Beta-microseminoprotein, here from a rodent, poses a problem of mixed chemistry. Its surface sets exposed strand backbone and greasy side chains beside polar, charged loops, so a binder must cover the nonpolar parts without leaving the polar ones short of partners. The binder here is a nanobody. None of these designs has been made or assayed; all structures and binding effects are computed.

Target sequence: MKALLGSFVVLATFMTSCNAQCYFIPGTEPGMNLNDECQDIDGAKYPVHKTWQTENCFECTCNEEGIQCCNKVPVPSGYDRLNCKTIFYKENCTYSVVERDDPGKTCDVSNWVL

Starting nanobody: QVQLVESGGGLVQAGGSLRLSCAASGYTSSIKIMGWFRQAPGKEREGVAAMNLERDAYLYADSVKGRFTISRDKGKNTVYLQMDSLKPEDTATYYCAALPSLFSLEDVLQWGQGTQVTVSS

Predicted structure:
């Protein structure tokens, strides 16, 4: 049984072991994807072909079908899970792996996945 | 506070359909997003679909695109997940969540207790 990390929190919900986790926001109004812009879930508008990054470090692209967003933050997978834990830094869109008993010290990471 | 009541899970054959529902009650004024997450045994909880209740806007994980549809009753804090063309890999505990924004998953206002969906081959 895998112990849940205290940081299984935010980005664990979109991680997979296979490929970069992606989501899609379909066009919700007739003609919207034909009128050169997409609208995200909060109503912000983007021109077709624009690429941008969300606050949660997803890279999004507007196309004629809607918005596709994919995770671009490498996730650590090769480390000592007994003695180390992950910390996600939203400001830098990075993970760090640190010692559980001394988070000021980093752990070796042998593999990273998207 | 906020209470979430899920229903609609069960056992279904591959290729079949289920419809989940989630009703939010209590202090719902700060809910802007309701969504569905799932967790299979031995795996991390993952997002499935979400909806902005103020704008009737939707998003879907790519793994369920074209098969699942999120919807709601207008004027209510009740969302549905219509799950069609179910596959064994959709087997999981499905959780409803209420959020003040999509990009604040740390700020989940409430999780439901979960409803089991089992898809047999």
């Amino acid at each position: 049984m895998k112990a849940l990390l205290g940081s299984f929190v935010v980005l664990a919900t979109f991680m997979t072991s296979c490929n970069a986790q992606c989501y899609f926001i379909p066009g919700t109004e007739p003609g919207m994807n034909l009128n050169d812009e997409c609208q995200d879930i909060d109503g912000a508008k983007y021109p077709v072909h624009k690429t941008w990054q969300t606050e949660n470090c997803f890279e999004c692209t507007c196309n004629e079908e809607g918005i596709q967003c994919c995770n671009k933050v490498p996730v650590p997978s090769g480390y000592d899970r007994l003695n180390c834990k992950t910390i996600f830094y939203k400001e830098n869109c990075t993970y760090s792996v640190v010692e559980r008993d001394d988070p000021g010290k980093t752990c070796d990471v042998s593999n990273w996945v998207l | 506070q906020v209470q979430l009541v899920e229903s609609g899970g069960g056992l279904v054959q591959a290729g079949g359909s289920l419809r989940l529902s989630c009703a939010a009650s209590g202090y719902t004024s700060s809910i802007k997003i309701m969504g569905w997450f799932r967790q299979a045994p031995g795996k991390e909880r993952e997002g499935v679909a979400a909806m902005n209740l103020e704008r009737d806007a939707y998003l879907y994980a790519d793994s369920v695109k074209g098969r699942f549809t999120i919807s709601r009753d207008k004027g209510k804090n009740t969302v549905y997940l219509q799950m069609d063309s179910l596959k064994p890999e959709d087997t999981a505990t499905y959780y409803c969540a209420a959020l003040p924004s999509l990009f604040s998953l740390e700020d989940v206002l409430q999780w439901g207790q979960g409803t089991q969906v089992t898809v047999s081959s």

Residues are numbered sequentially along each chain, not by an antibody scheme. Every change is in the binder, and each mutant is built from the best design so far.

## Mutant 1: position 59

Leu59 to His replaces a CDR2 side chain that rests on the target's Tyr23 and Ile25. Binding is examined against the starting design, and the predicted result is a large loss. No reliable pose emerges. A polar ring probably suits this greasy strand surface poorly.

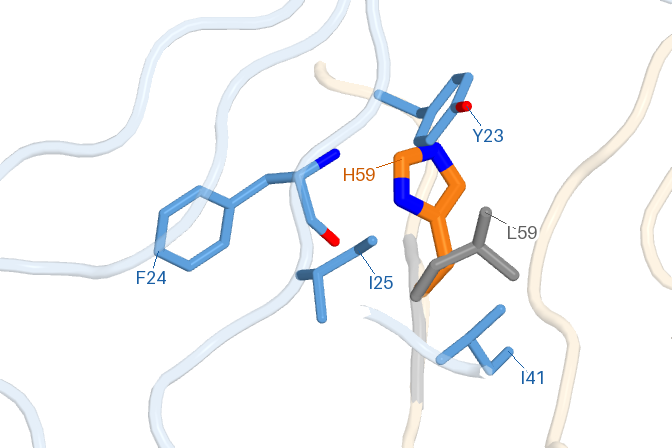
Leu59 to His, overlaid on the earlier pose, with the old side chain gray, the new one orange, and target Tyr23, Phe24, Ile25 and Ile41 blue. Here and below, any dashes link polar atoms that lie close in one sampled model; the description keeps to bonds found in a majority of the models.

## Mutant 2: positions 55, 57 and 59

Arg55 to Asp, Ala57 to Pro and Leu59 to Ile alter CDR2, where the old residues meet target Asp42 and Gly43, Ile41, and Tyr23 and Ile25, respectively. Affinity is estimated to be far lower, and the binder cannot be placed with confidence. Charge repulsion, a proline-distorted backbone or altered branching could each be responsible.

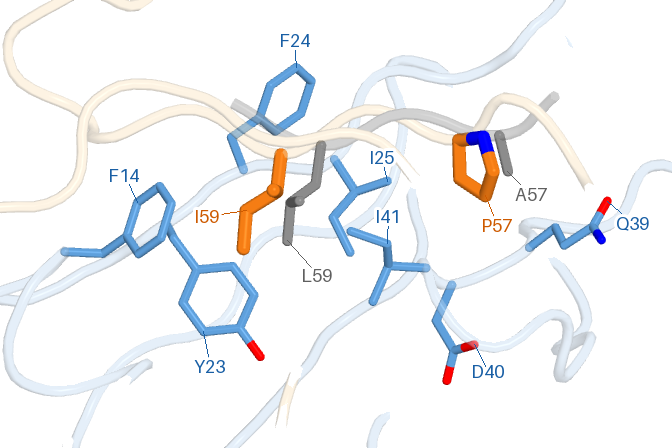
Leu59 to Ile and Ala57 to Pro, with target Tyr23, Ile25, Gln39 and Ile41.

## Mutant 3: position 102

Leu102 to Ile reshapes a CDR3 side chain lying against target Ile41. The predicted association is on par with the starting design. The isoleucine only grazes target Asn56, which suggests that leucine's contact contributes little.

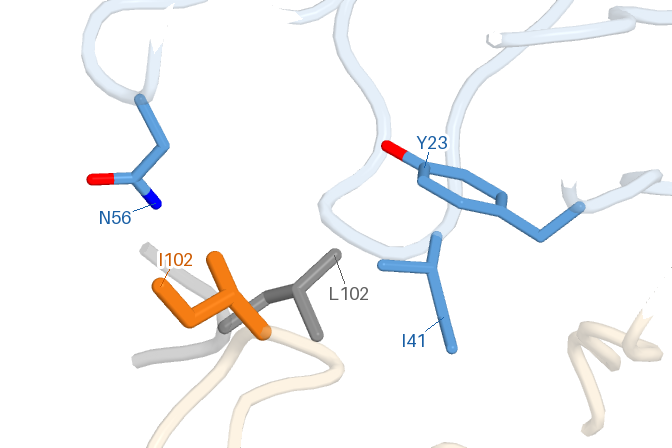
Leu102 to Ile, with target Tyr23, Ile41 and Asn56.

## Mutant 4: position 58

Tyr58 to Phe removes the hydroxyl from a CDR2 ring that brushes target Phe24, Ile25, Pro26 and Ile41. The modelled interaction benefits, and this becomes the best design so far. The pose shifts, and the ring settles against target Pro26. A wholly nonpolar ring may sit more easily there, though the repositioning could matter as much.

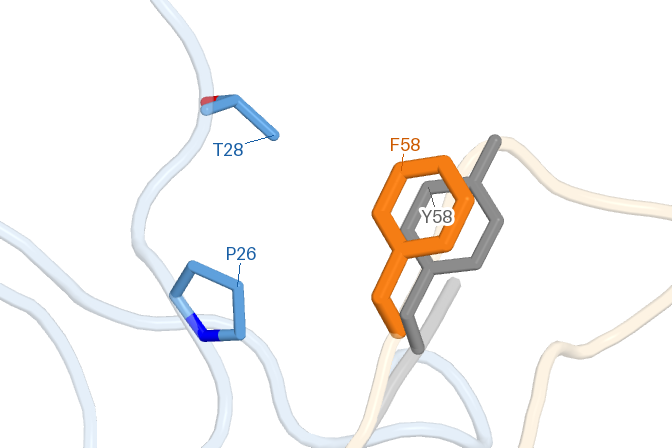
Tyr58 to Phe, with target Pro26 and Thr28.

## Mutant 5: position 59

Leu59 to Trp enlarges a side chain that now contacts target Ile41 as well as Tyr23 and Ile25. Swapped into the best design so far, it severely impairs predicted binding. The complex has no dependable arrangement, perhaps because the indole is too bulky for the space.

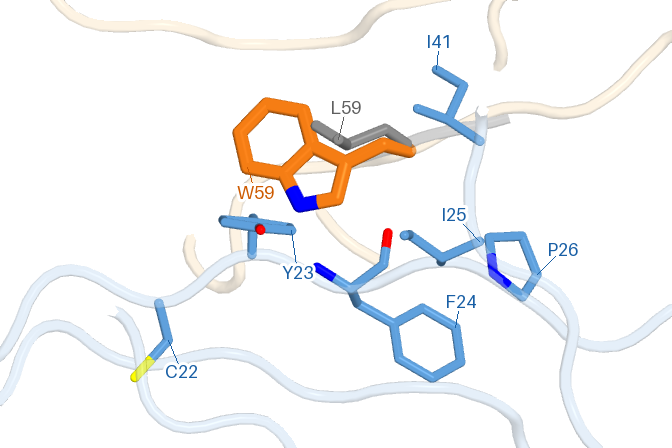
Leu59 to Trp, overlaid on the earlier pose, with target Tyr23, Ile25 and Ile41.

## Mutant 6: positions 52, 59 and 101

Asn52 to Glu, Leu59 to Gly and Ser101 to Val come together. Asn52 hydrogen-bonds to the backbone of target Ile41, Leu59 fills its hydrophobic patch, and Ser101 skims target Asp42. The mutant is predicted to be much less able to bind, and its placement is uncertain. Stripping away the leucine is a plausible cause, but so is bringing a glutamate near the target's Asp42.

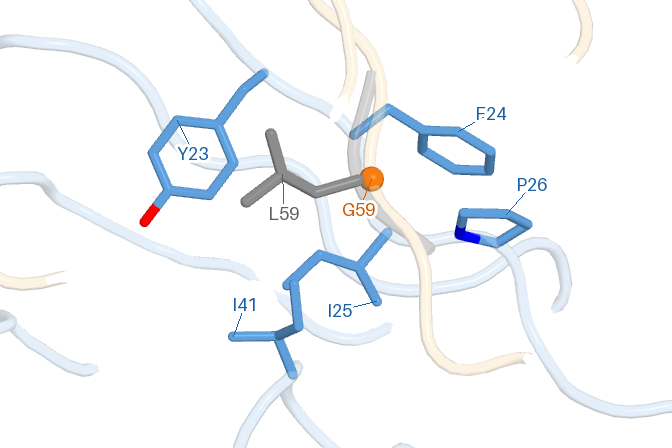
Leu59 to Gly, overlaid on the earlier pose, with target Tyr23, Ile25 and Ile41.

## Mutant 7: position 102

Leu102 to Thr puts a small polar residue where leucine, in the shifted pose, only brushes target Asp42. The computed result for binding is a gain, so Thr102 joins Phe58 in the best design so far.

The threonine makes just glancing contact with target Asn56. Elsewhere, binder Ile33 meets target Ile41, while framework Gly42 (through its backbone) and Glu44 hydrogen-bond to target Arg81 and Tyr79, respectively. Binder Phe58 loses its packing with target Pro26, and binder Lys65 its salt bridge to target Glu65. The benefit seems indirect: a less greasy residue beside these polar loops may let the whole nanobody seat better.

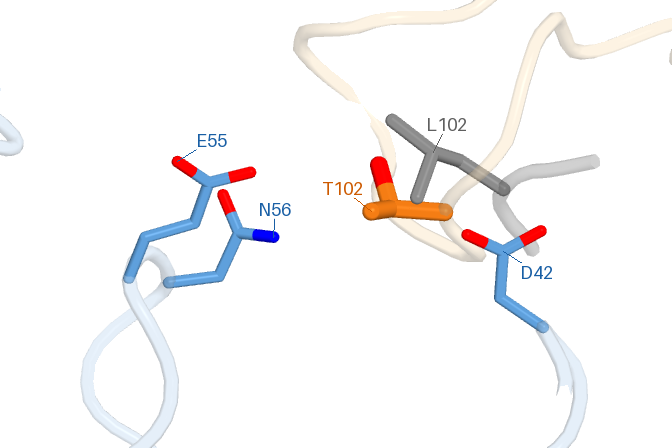
Leu102 to Thr, with target Asp42, Glu55 and Asn56.

## Mutant 8: position 102

Thr102 to Ile keeps the branching but removes the hydroxyl from the residue grazing target Asn56. Affinity is estimated to be lower than that of the best design so far. The pose moves, isoleucine skims target Asp42, and the framework's bonds to target Tyr79 and Arg81 disappear. Since isoleucine earlier matched leucine, threonine's advantage probably lies in its polarity or small size.

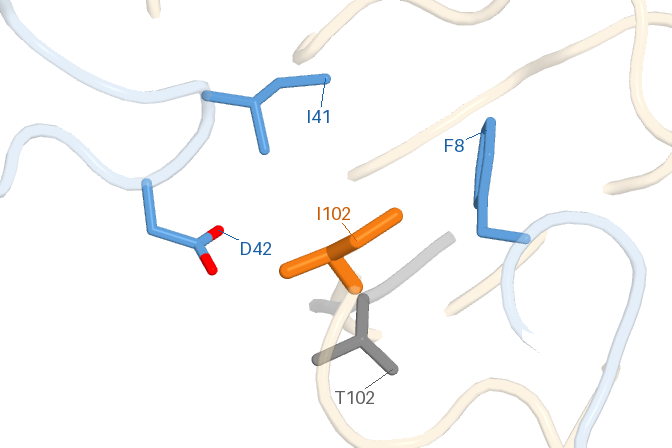
Thr102 to Ile, with the old binder overlaid on the new pose, beside target Phe8, Ile41 and Asp42.

## Mutant 9: positions 51, 101 and 106

Met51 to Asp, Ser101 to Thr and Glu106 to Gly span CDR2 and CDR3. Met51 and Ser101 lightly touch target Ile41 and Asp42, respectively, and Glu106 leans on target Phe88. The predicted association is strongly disfavored, with no trustworthy pose. Position 51 usually points into a nanobody's core, where a charge is costly, and glycine cannot cover Phe88, but neither explanation is isolated.

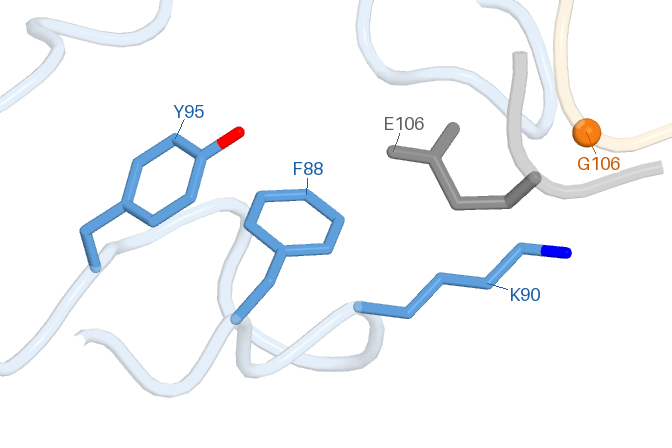
Glu106 to Gly, with target Phe88, Lys90 and Tyr95.

## Mutant 10: position 55

Arg55 to Ile replaces a CDR2 residue that hydrogen-bonds to target Gln39 and the backbone of target Asp40. The modelled interaction is essentially unaffected, and Arg55 stays. Isoleucine skirts the target from Gln39 to Gly43, while binder Ser104 and Glu106 lose contact with target Asn56 and Phe88. Arginine's bonds may be worth little because water can substitute for them.

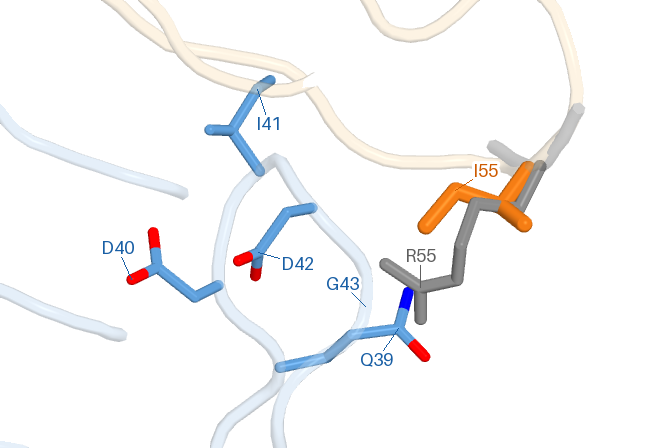
Arg55 to Ile, with target Gln39 through Gly43.

## Mutant 11: position 33

Ile33 to Val shortens the CDR1 side chain that presses against target Ile41. The change impairs predicted binding. Valine keeps no consistent contact, and although binder Asn52 and Arg55 draw closer to target Ile41 and Asp42, the framework's hydrogen bonds to target Tyr79 and Arg81 are lost. Valine is probably too short to reach.

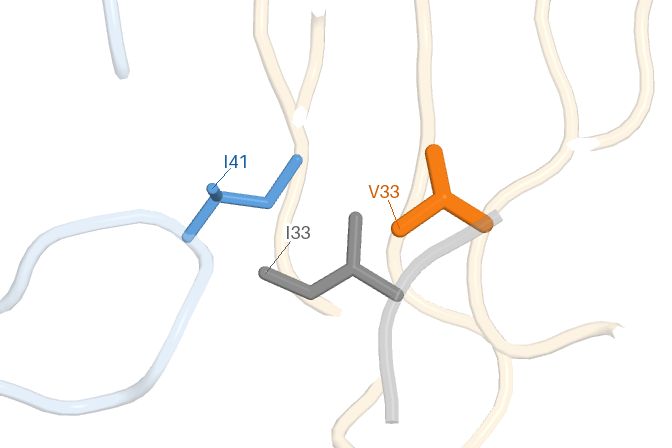
Ile33 to Val, with target Ile41.

## Mutant 12: position 107

Asp107 to Leu removes the CDR3 charge that pairs with target Lys90. This is expected to leave the binder less able to bind. Leucine finds no lasting partner, the pose shifts, and the framework lets go of target Tyr79 and Arg81. The salt bridge may help hold the nanobody's orientation.

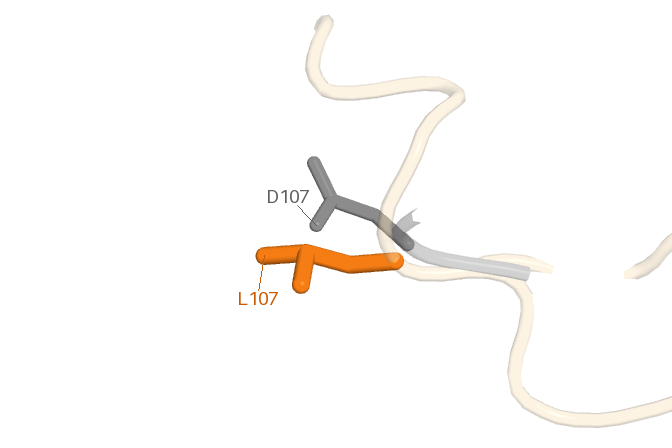
Asp107 to Leu, with the old binder overlaid on the new pose and no target residue near enough to draw.

## Mutant 13: positions 33, 52 and 107

Ile33 to Met, Asn52 to Lys and Asp107 to Leu replace residues that engage target Ile41's side chain, its backbone, and target Lys90, respectively. The predicted result for binding is a large loss, and no convincing complex forms. Leu107 alone costs less, so the changes around Ile41 probably add to the damage.

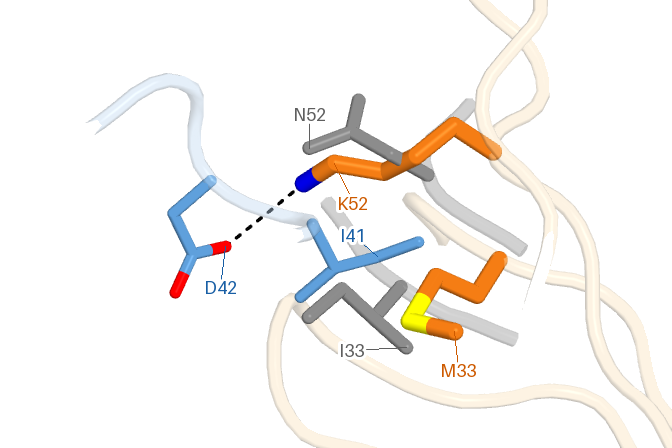
Asn52 to Lys and Ile33 to Met, with target Ile41 and Asp42.

## Mutant 14: position 33

Ile33 to Leu moves the branch point of the side chain touching target Ile41. Affinity is estimated to be close to that of the best design so far, which keeps Ile33. Leucine preserves the contact, and binder Arg55 and Ser101 settle against target Asp42. Set beside valine, this suggests that reach matters more than branching.

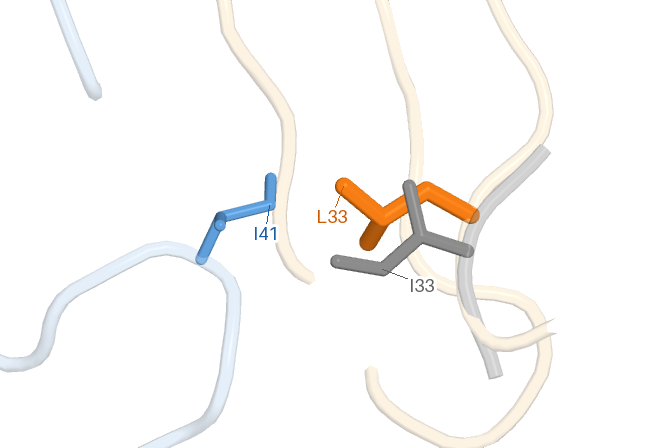
Ile33 to Leu, with target Ile41.

## Mutant 15: position 59

Leu59 to Phe brings a nonpolar ring to the contact with target Tyr23, Ile25 and Ile41. The computed association is heavily disfavored, and the binding mode is unresolved. Histidine, tryptophan and phenylalanine differ in polarity yet fare alike, so the likely problem is fitting a rigid, flat ring here.

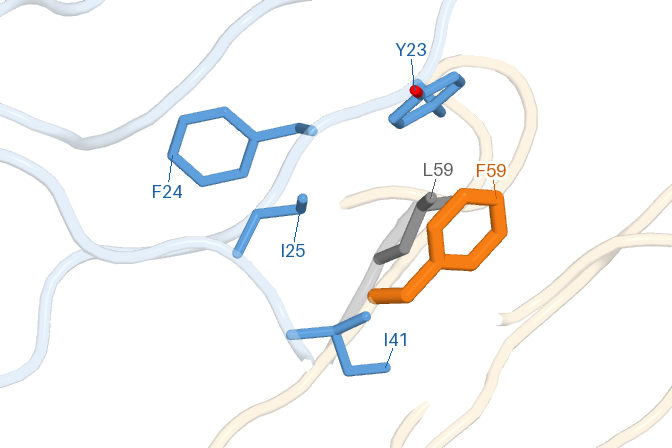
Leu59 to Phe, overlaid on the earlier pose, with target Tyr23, Ile25 and Ile41.

## Mutant 16: position 106

Glu106 to Asp shortens the acid resting on target Phe88. The predicted interaction is about the same, and the change is not kept. Aspartate still meets Phe88, and binder Glu44 adds packing with target Tyr79. Neither acid seems especially suited to an aromatic partner.

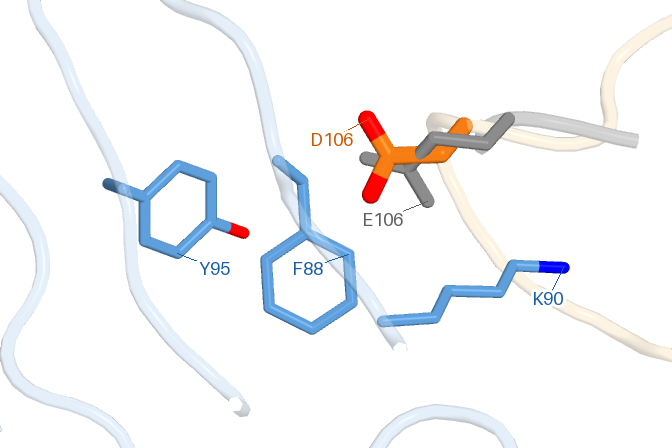
Glu106 to Asp, with target Phe88, Lys90 and Tyr95.

## Mutant 17: positions 57, 101 and 106

Ala57 to Val, Ser101 to Arg and Glu106 to Trp enlarge residues that touch target Ile41, Asp42 (lightly) and Phe88, respectively. Together they boost predicted binding, and all are carried forward.

Val57 contacts target Gln39 and Ile41, Arg101 forms salt bridges with target Asp42 and Glu55, and Trp106 lies against target Phe88 and Tyr95. Binder Thr102 gains a hydrogen bond to target Asn56, while binder Arg55 loses its bond to target Gln39. Each new side chain matches its neighbors chemically, but none is tested alone, so the credit is shared.

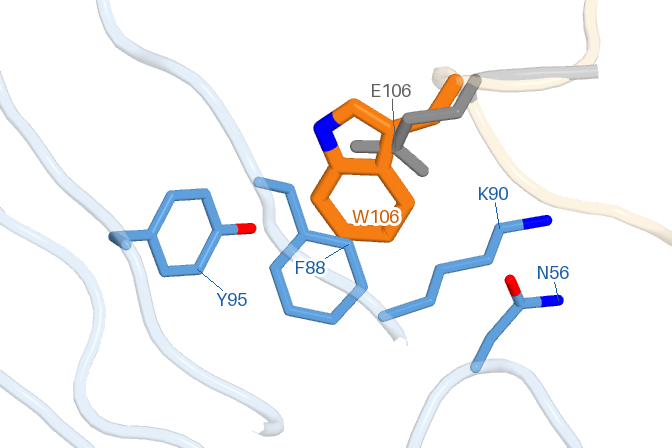
Glu106 to Trp, with target Asn56, Phe88, Lys90 and Tyr95.

## What the target wants

The best design overall carries Val57, Phe58, Arg101, Thr102 and Trp106. It has a confidently modelled interface and is predicted to bind far better than the start.

Final nanobody: QVQLVESGGGLVQAGGSLRLSCAASGYTSSIKIMGWFRQAPGKEREGVAAMNLERDVFLYADSVKGRFTISRDKGKNTVYLQMDSLKPEDTATYYCAALPRTFSLWDVLQWGQGTQVTVSS

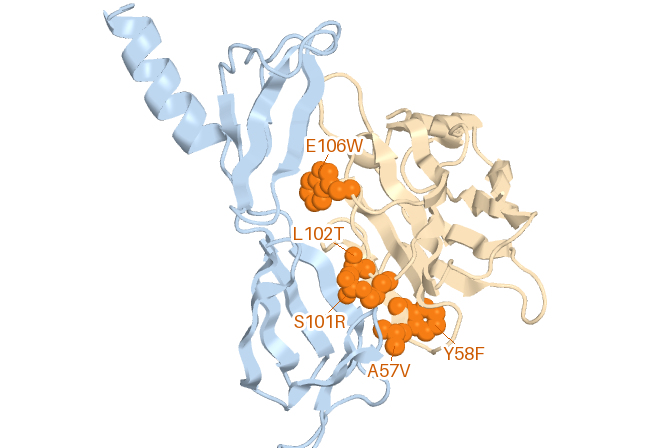
The final complex, with the target pale blue, the binder pale orange, and side chains that differ from the start as orange spheres.

The predictions favor a closely fitted aliphatic center: Leu59 against target Tyr23, Ile25 and Ile41, with isoleucine or leucine at 33 also reaching Ile41. Alongside, binder Tyr60 and Asp62 pair backbone to backbone with target Phe24 and Cys22, and binder Asn52 bonds to the backbone of Ile41, though none of these is probed singly.

Around that center, they favor Phe over Tyr at 58, a small polar residue at 102, and an acid at 107 facing target Lys90. Valine at 57, arginine at 101 facing the target's acids and tryptophan at 106 facing its aromatics are favored as a set. Position 55 accepts arginine or isoleucine.

They argue against rings at 59, a shorter side chain at 33, and large aliphatic residues at 102 or 107. The losses at those last three positions coincide with the framework losing bonds to target Tyr79 and Arg81, so a change is best judged by its effect on the whole interface.